# A minibinder for a C-type lectin domain-containing protein from Percomorphaceae

Target sequence: RGTWRTKSCRGFGVNSPEVMMFCPAGWLMFDSSCYEFSNWTRSWDDSRIECRKSGADLVIINSPKEQEFLYKMFKHNSWMGLSDRDSERNWKWVDGSPVSVKYWRDNQPDNGGGNSKYGEEDCGAFEVLENKDKNWNDLNCDQQQHWICEKRALVFNEK

Starting binder: MEEEEEEFSVDGEDYKAIIKFDDDDDNDILVYVYEKDDDDEDVPLGGIYITVDEDKQEAEARVFFNSKGKLIKLEIELEKEE

Predicted starting complex, target first:
Amino acid sequence: RGTWRTKSCRGFGVNSPEVMMFCPAGWLMFDSSCYEFSNWTRSWDDSRIECRKSGADLVIINSPKEQEFLYKMFKHNSWMGLSDRDSERNWKWVDGSPVSVKYWRDNQPDNGGGNSKYGEEDCGAFEVLENKDKNWNDLNCDQQQHWICEKRALVFNEK
Amino acid sequence: MEEEEEEFSVDGEDYKAIIKFDDDDDNDILVYVYEKDDDDEDVPLGGIYITVDEDKQEAEARVFFNSKGKLIKLEIELEKEE
């Protein structure tokens, strides 16, 4: 079994630009996107406002690799960019796209496809659970949760 | 997760990188970069999560970040231990 280690680590000023992707200070890059894991808790709506202040939105998960990356990196139950507030039982991401991959915990919401109890609005949360493939939960959007922001990495090209 | 710390300098400014190797997936590597501060805590500049090809014995990672208005490139050479 082989393990990886660092052989060398060298920094350079960039004099001739190449195709470069950037994230803001304190954000983590993965697969051409930048991610921020909040240090605070807020409602879903207030969390979204915080992401929007940085030119981002609440995280959208649309691949198994993204799910695995987030599961390894997050530390707290966190809001995702997922809600059914526009119409009952119609979960959508904050960019309006339909849910293509699903990692709901057992009985949520895939088993009923149903509404929140008593017509309450529900939002999607990424939870600290042992099963990385079943850690999404629907919660009342007014609850206080950490959140994860995502935006595309800034691309810089020399012309 | 196994962790290495590497310091480097560019144009008289001191930086450090924290390189973390995933215990569960040997090919997943996390790099955080910090600007060192003489009087205060180090300032986080960014990071990257990468997957290297398991079939290779060597790999290279590059991280770009802005520090005090300058664009800096960090190059990291990686090798697989026996």

All structures and binding changes described here were predicted computationally for each variant, not measured.

## The binder's strands along target residues W4 to G11

The first mutant combined L30Y and L78Q. Binder L30 had packed against target L28 and M73, and L78 against target W4. In silico, affinity declined relative to the starting design, the initial baseline. The mutant had no reliable pose. A bulkier ring at 30 or a polar amide at 78 could each have disturbed hydrophobic packing.

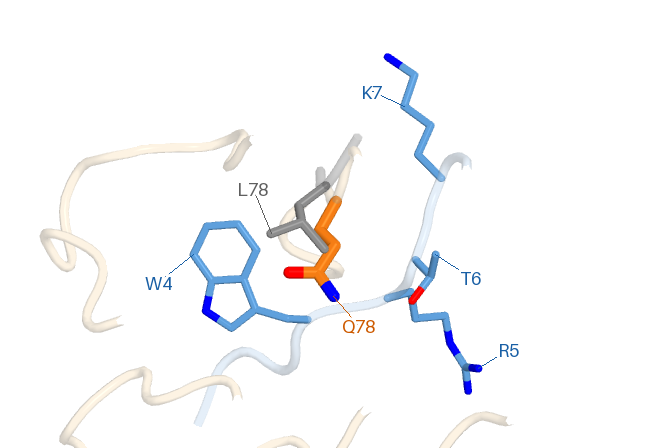
L78Q near target W4, R5, T6 and K7, with the old side chain gray, the new one orange and target residues blue. Each close-up shows one of several predicted models, with close polar atoms joined by dashes; a bond that most other predictions lack is treated as absent in the text.

F8Y and E79S came next. Binder F8 had rested on target G11, while E79 had lain against target K7 and hydrogen-bonded to R5, backbone to backbone. Swapping in both was predicted to leave a weaker binder. Its placement was uncertain. Losing an acid beside basic residues may have mattered, but so may the added hydroxyl at 8.

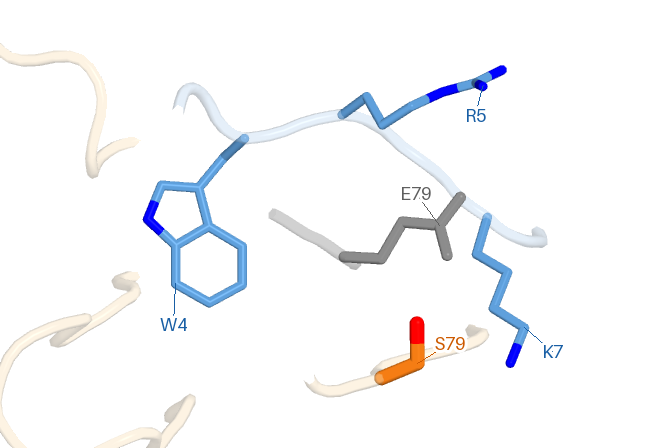
E79S, laid onto the baseline's pose, near target W4, R5 and K7.

L78E changed only the leucine that covered target W4. Its computed effect on binding was detrimental. No dependable pose emerged. Like glutamine, glutamate probably made a poor partner for the broad, nonpolar indole face.

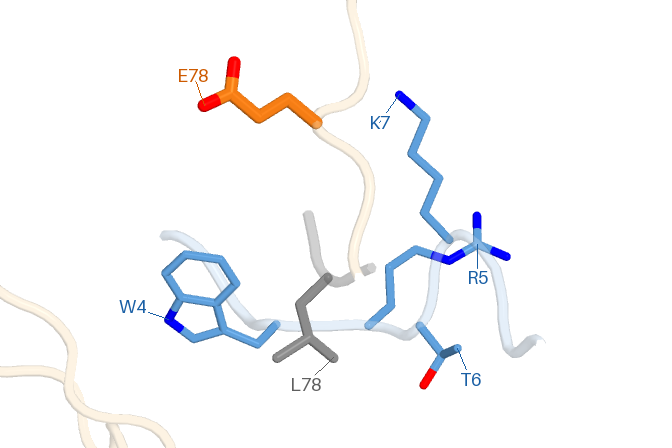
L78E, laid onto the baseline's pose, near target W4, R5, T6 and K7.

I76Q replaced a binder residue that only grazed target T6, S8 and C9. In the computational screen, it was predicted to weaken binding. The model could not place this mutant with confidence. Such light contacts explained little, though a β-branched, hydrophobic residue may have steadied the binder's strand.

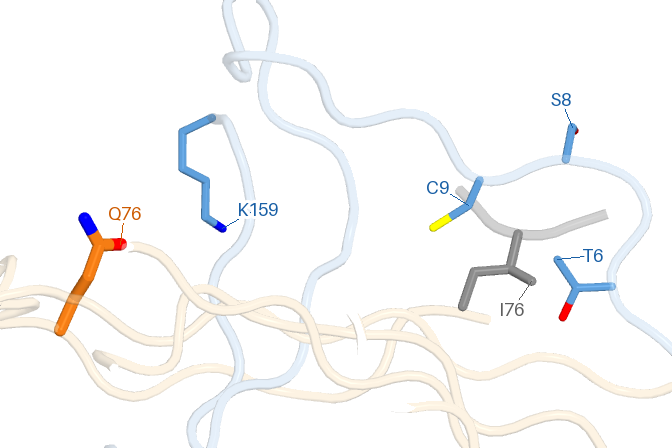
I76Q, laid onto the baseline's pose, near target T6, S8 and C9.

## Around target L28 and M73

G47I put a side chain where binder G47 had formed backbone hydrogen bonds with target W27 and M29. With this mutation, predicted affinity fell. The pose became unreliable, plausibly because isoleucine was too bulky for the space between the paired backbones.

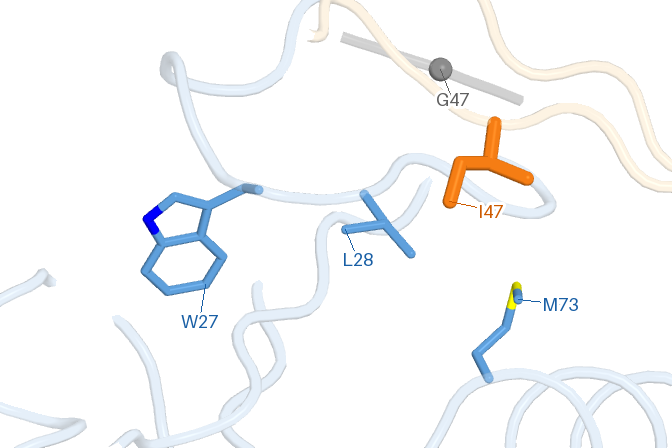
G47I near target W27, L28 and M73.

Y32K removed a binder ring that had just brushed target L28 and M73. Bearing this substitution, the binder was predicted to bind far more strongly, and it became the baseline. K32 itself made no lasting target contact. Elsewhere, binder P44 settled onto target G26 and I76 onto C9, while binder E58 lost its salt bridge to K7 and L74 its packing on R10. These shifts did not explain so large a gain; removing the ring may have let the binder seat better.

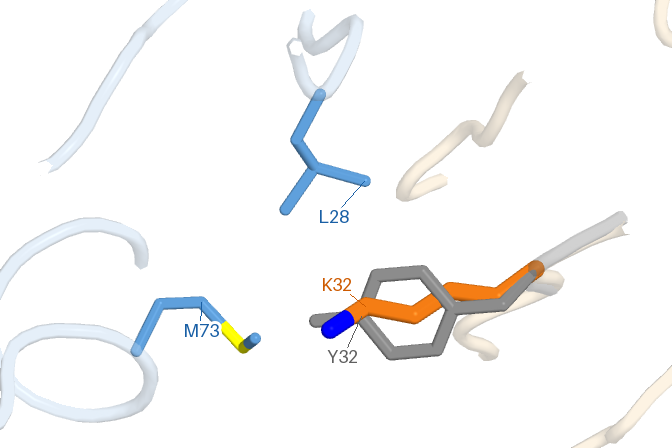
Y32K near target L28 and M73.

Y49F was paired with F64G. Binder Y49 had packed on target L28, F30, F69 and M73 and bonded to the M29 backbone; F64 had covered target V14, M20 and F22. The pair's modelled affinity declined relative to the baseline. F49 kept most of its contacts, trading L28 for K72, while G64 offered only a backbone hydrogen bond to target M21. New backbone bonds to target G26 and W27 did not compensate. Lost hydrophobic cover at 64 seemed the likelier cause, though this mutant could not separate the mutations.

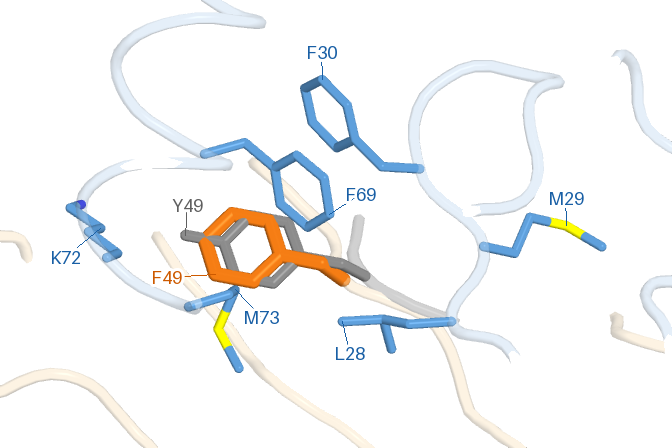
Y49F near target L28, M29, F30, F69, K72 and M73.

## From target C9 to F22

L74E put an acid in place of the binder leucine that packed on target C9. The swap was predicted to leave a far weaker binder. No trustworthy pose remained, perhaps because a carboxylate was costly to bury in nonpolar surroundings.

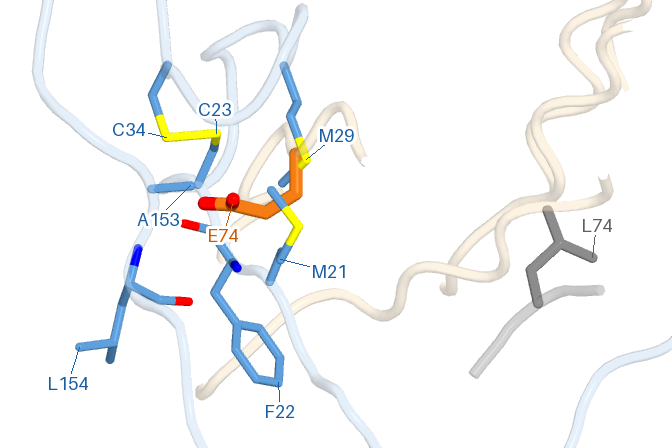
L74E, laid onto the baseline's pose, near target M21, F22, C23 and M29.

K73M neutralized binder K73, which had formed a salt bridge with target E18 and a backbone hydrogen bond with F12. The predicted effect on binding was severely detrimental. The binder no longer docked convincingly. Methionine had similar reach but no charge to offer E18, which probably contributed.

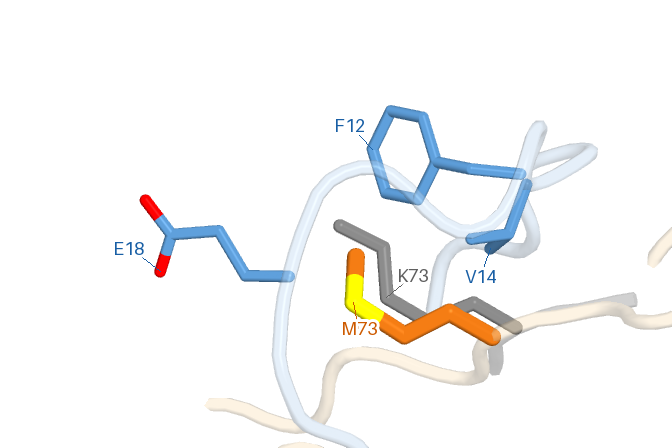
K73M near target F12, V14 and E18.

K73R replaced the same lysine, the partner of target E18 and F12, with arginine. It was predicted to leave binding about unchanged, and lysine stayed. R73 preserved the salt bridge and backbone bond and also packed on F12, suggesting that either long cation could serve.

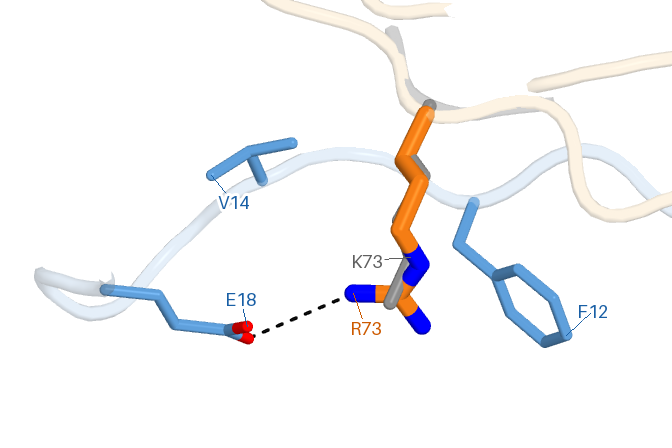
K73R near target F12, V14 and E18.

V43E and N66L changed binder residues that had no persistent target contact. With both, predicted affinity rose, and they joined the baseline. L66 packed on target F22, which binder F64 relinquished, while E43 only skimmed target G26. Binder P44 gained a backbone bond to G26 and D26 a salt bridge to target R1, although L74 left C9 and binder D25 approached the like-charged target E68. Leucine against an aromatic ring was a plausible benefit, but neither mutation was tested alone.

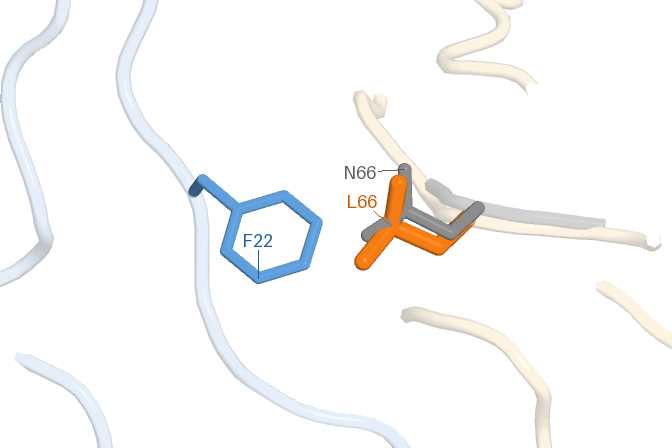
N66L beside target F22.

## The target's helical patch and N-terminal strand

Y49F was then tried by itself, where the binder tyrosine packed on target F30, F69 and M73 and bonded to the M29 backbone. This mutant was predicted to bind with about unchanged strength and was not kept. F49 retained all those contacts, so the hydroxyl appeared dispensable. That pointed to F64G in the earlier pair, although the baseline had since changed.

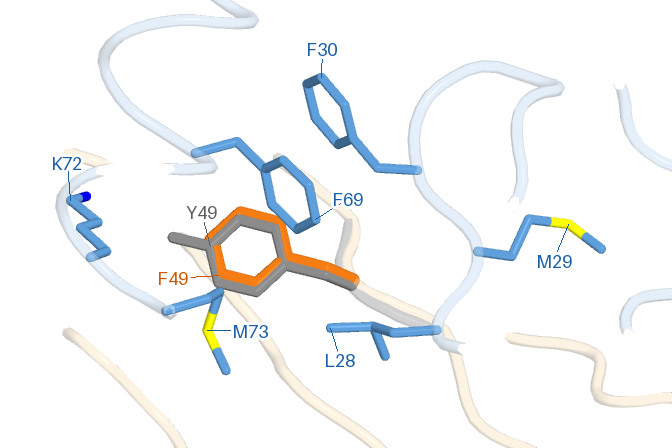
Y49F near target L28, M29, F30, F69, K72 and M73.

I76V shortened the binder side chain now resting on target C9. In silico, affinity was on par with the baseline, which kept isoleucine. V76 made only glancing contact with target T6, S8 and C9, while binder L74 returned to C9. Unlike glutamine, valine preserved the branched, hydrophobic character that this strand position seemed to prefer.

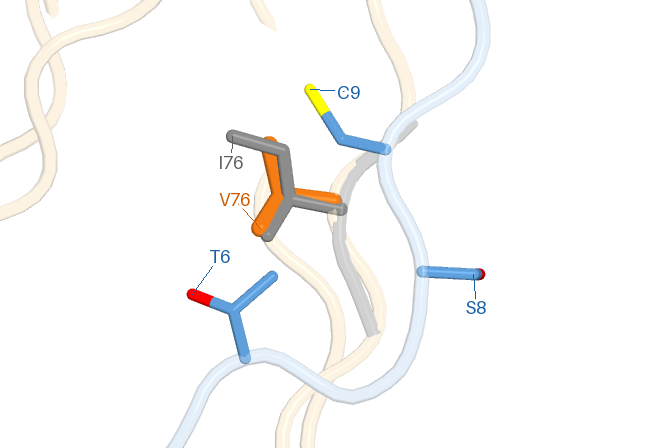
I76V near target T6, S8 and C9.

K73L came with E77L. Binder K73 had paired with target E18 and the F12 backbone, and E77 had hydrogen-bonded to target S8 in addition to its backbone bonds with K7 and S8. Swapping in the leucines was predicted to give a weaker binder. The backbone bonds survived and L73 packed on F12, but the salt bridge, the side-chain bond to S8 and binder V10's packing on F12 disappeared. Either mutation could have been responsible. Since this mutant held its pose and suffered less than K73M, charge loss alone probably did not explain that earlier collapse.

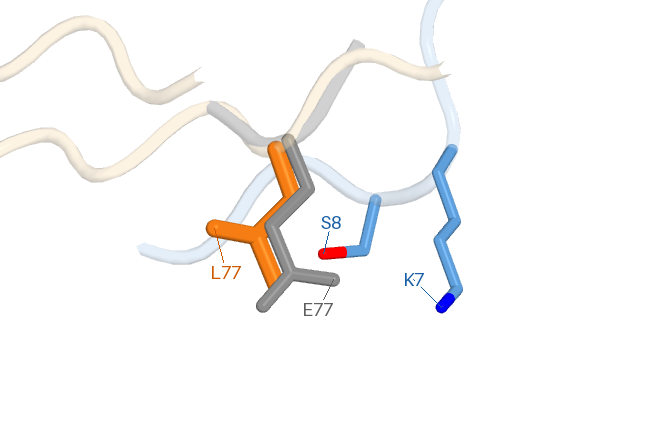
E77L near target K7 and S8.

F21W enlarged the binder ring lying against target W4 and R5. Its computed effect on binding was roughly neutral, and it was not carried forward. W21 touched W4 but no longer R5. Binder E58 regained its salt bridge to target K7, while those to K72 and R1 from binder D22 and D26 lapsed, as did K80's packing on target G2. The larger ring apparently rearranged contacts without net benefit.

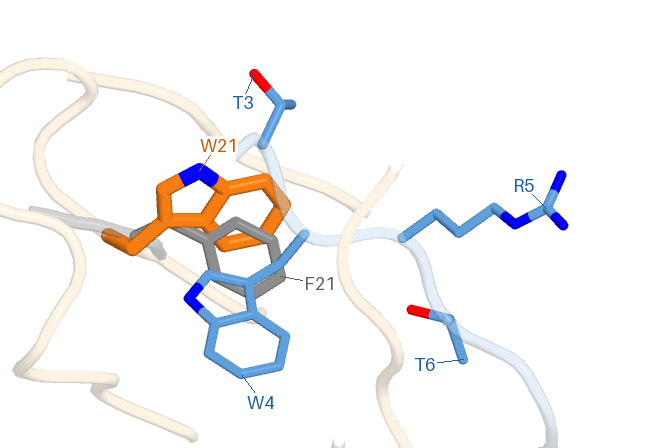
F21W near target T3, W4, R5 and T6.

## Beside target W27 to M29

G47A added a methyl group to the binder glycine that bonded to the backbone of target M29. It was predicted to strengthen binding and was kept. A47 held that bond and packed on target L28. Binder K73 also gained packing on E18, while I76 lost its packing on C9. The methyl probably filled a gap too small for isoleucine, although that mutation had been tested on an earlier baseline.

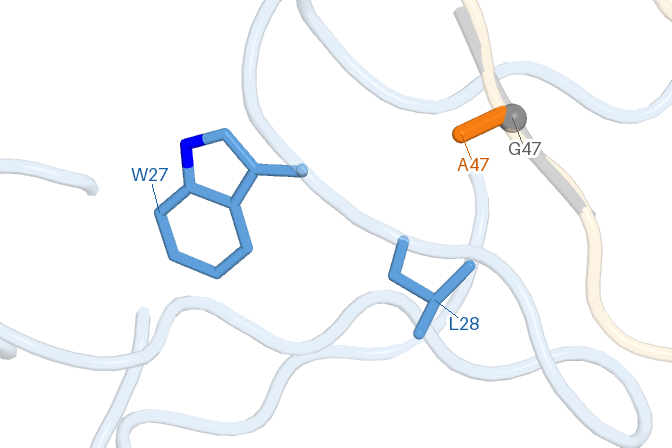
G47A near target W27 and L28.

## The complex as a whole

The best design carried Y32K, V43E, G47A and N66L. It was predicted to bind far more strongly than the starting design, with a confidently modelled interface.

Final binder: MEEEEEEFSVDGEDYKAIIKFDDDDDNDILVKVYEKDDDDEDEPLGAIYITVDEDKQEAEARVFFLSKGKLIKLEIELEKEE

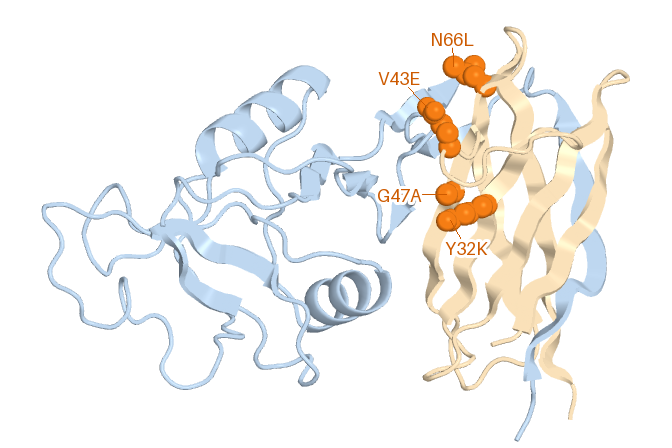
The final complex, with the target pale blue, the binder pale orange and side chains that differ from the start as orange spheres.

## What the target wants

The predictions favored backbone pairing in two places: binder residues 71 to 81 along target T3 to V14, and binder 47 and 49 against target M29.

Around that framework, they favored hydrophobic side chains: leucine at binder 78 against target W4, leucine at 74, and isoleucine or valine at 76. Either phenylalanine or tyrosine served at 49 against target F30, F69 and M73, and phenylalanine or tryptophan at 21 against W4. Binder F64, L66 and L71 covered the target's V14, M20 and F22 patch, though none was tested in isolation. Position 73 favored lysine or arginine facing target E18, position 47 alanine beside target L28, and position 32 lysine over tyrosine, for reasons the contacts left unclear.

The predictions argued against acids at binder 74 and 78, glutamine at 76, uncharged residues at 73, a bulky branch at 47 and, less directly, removing the ring at 64.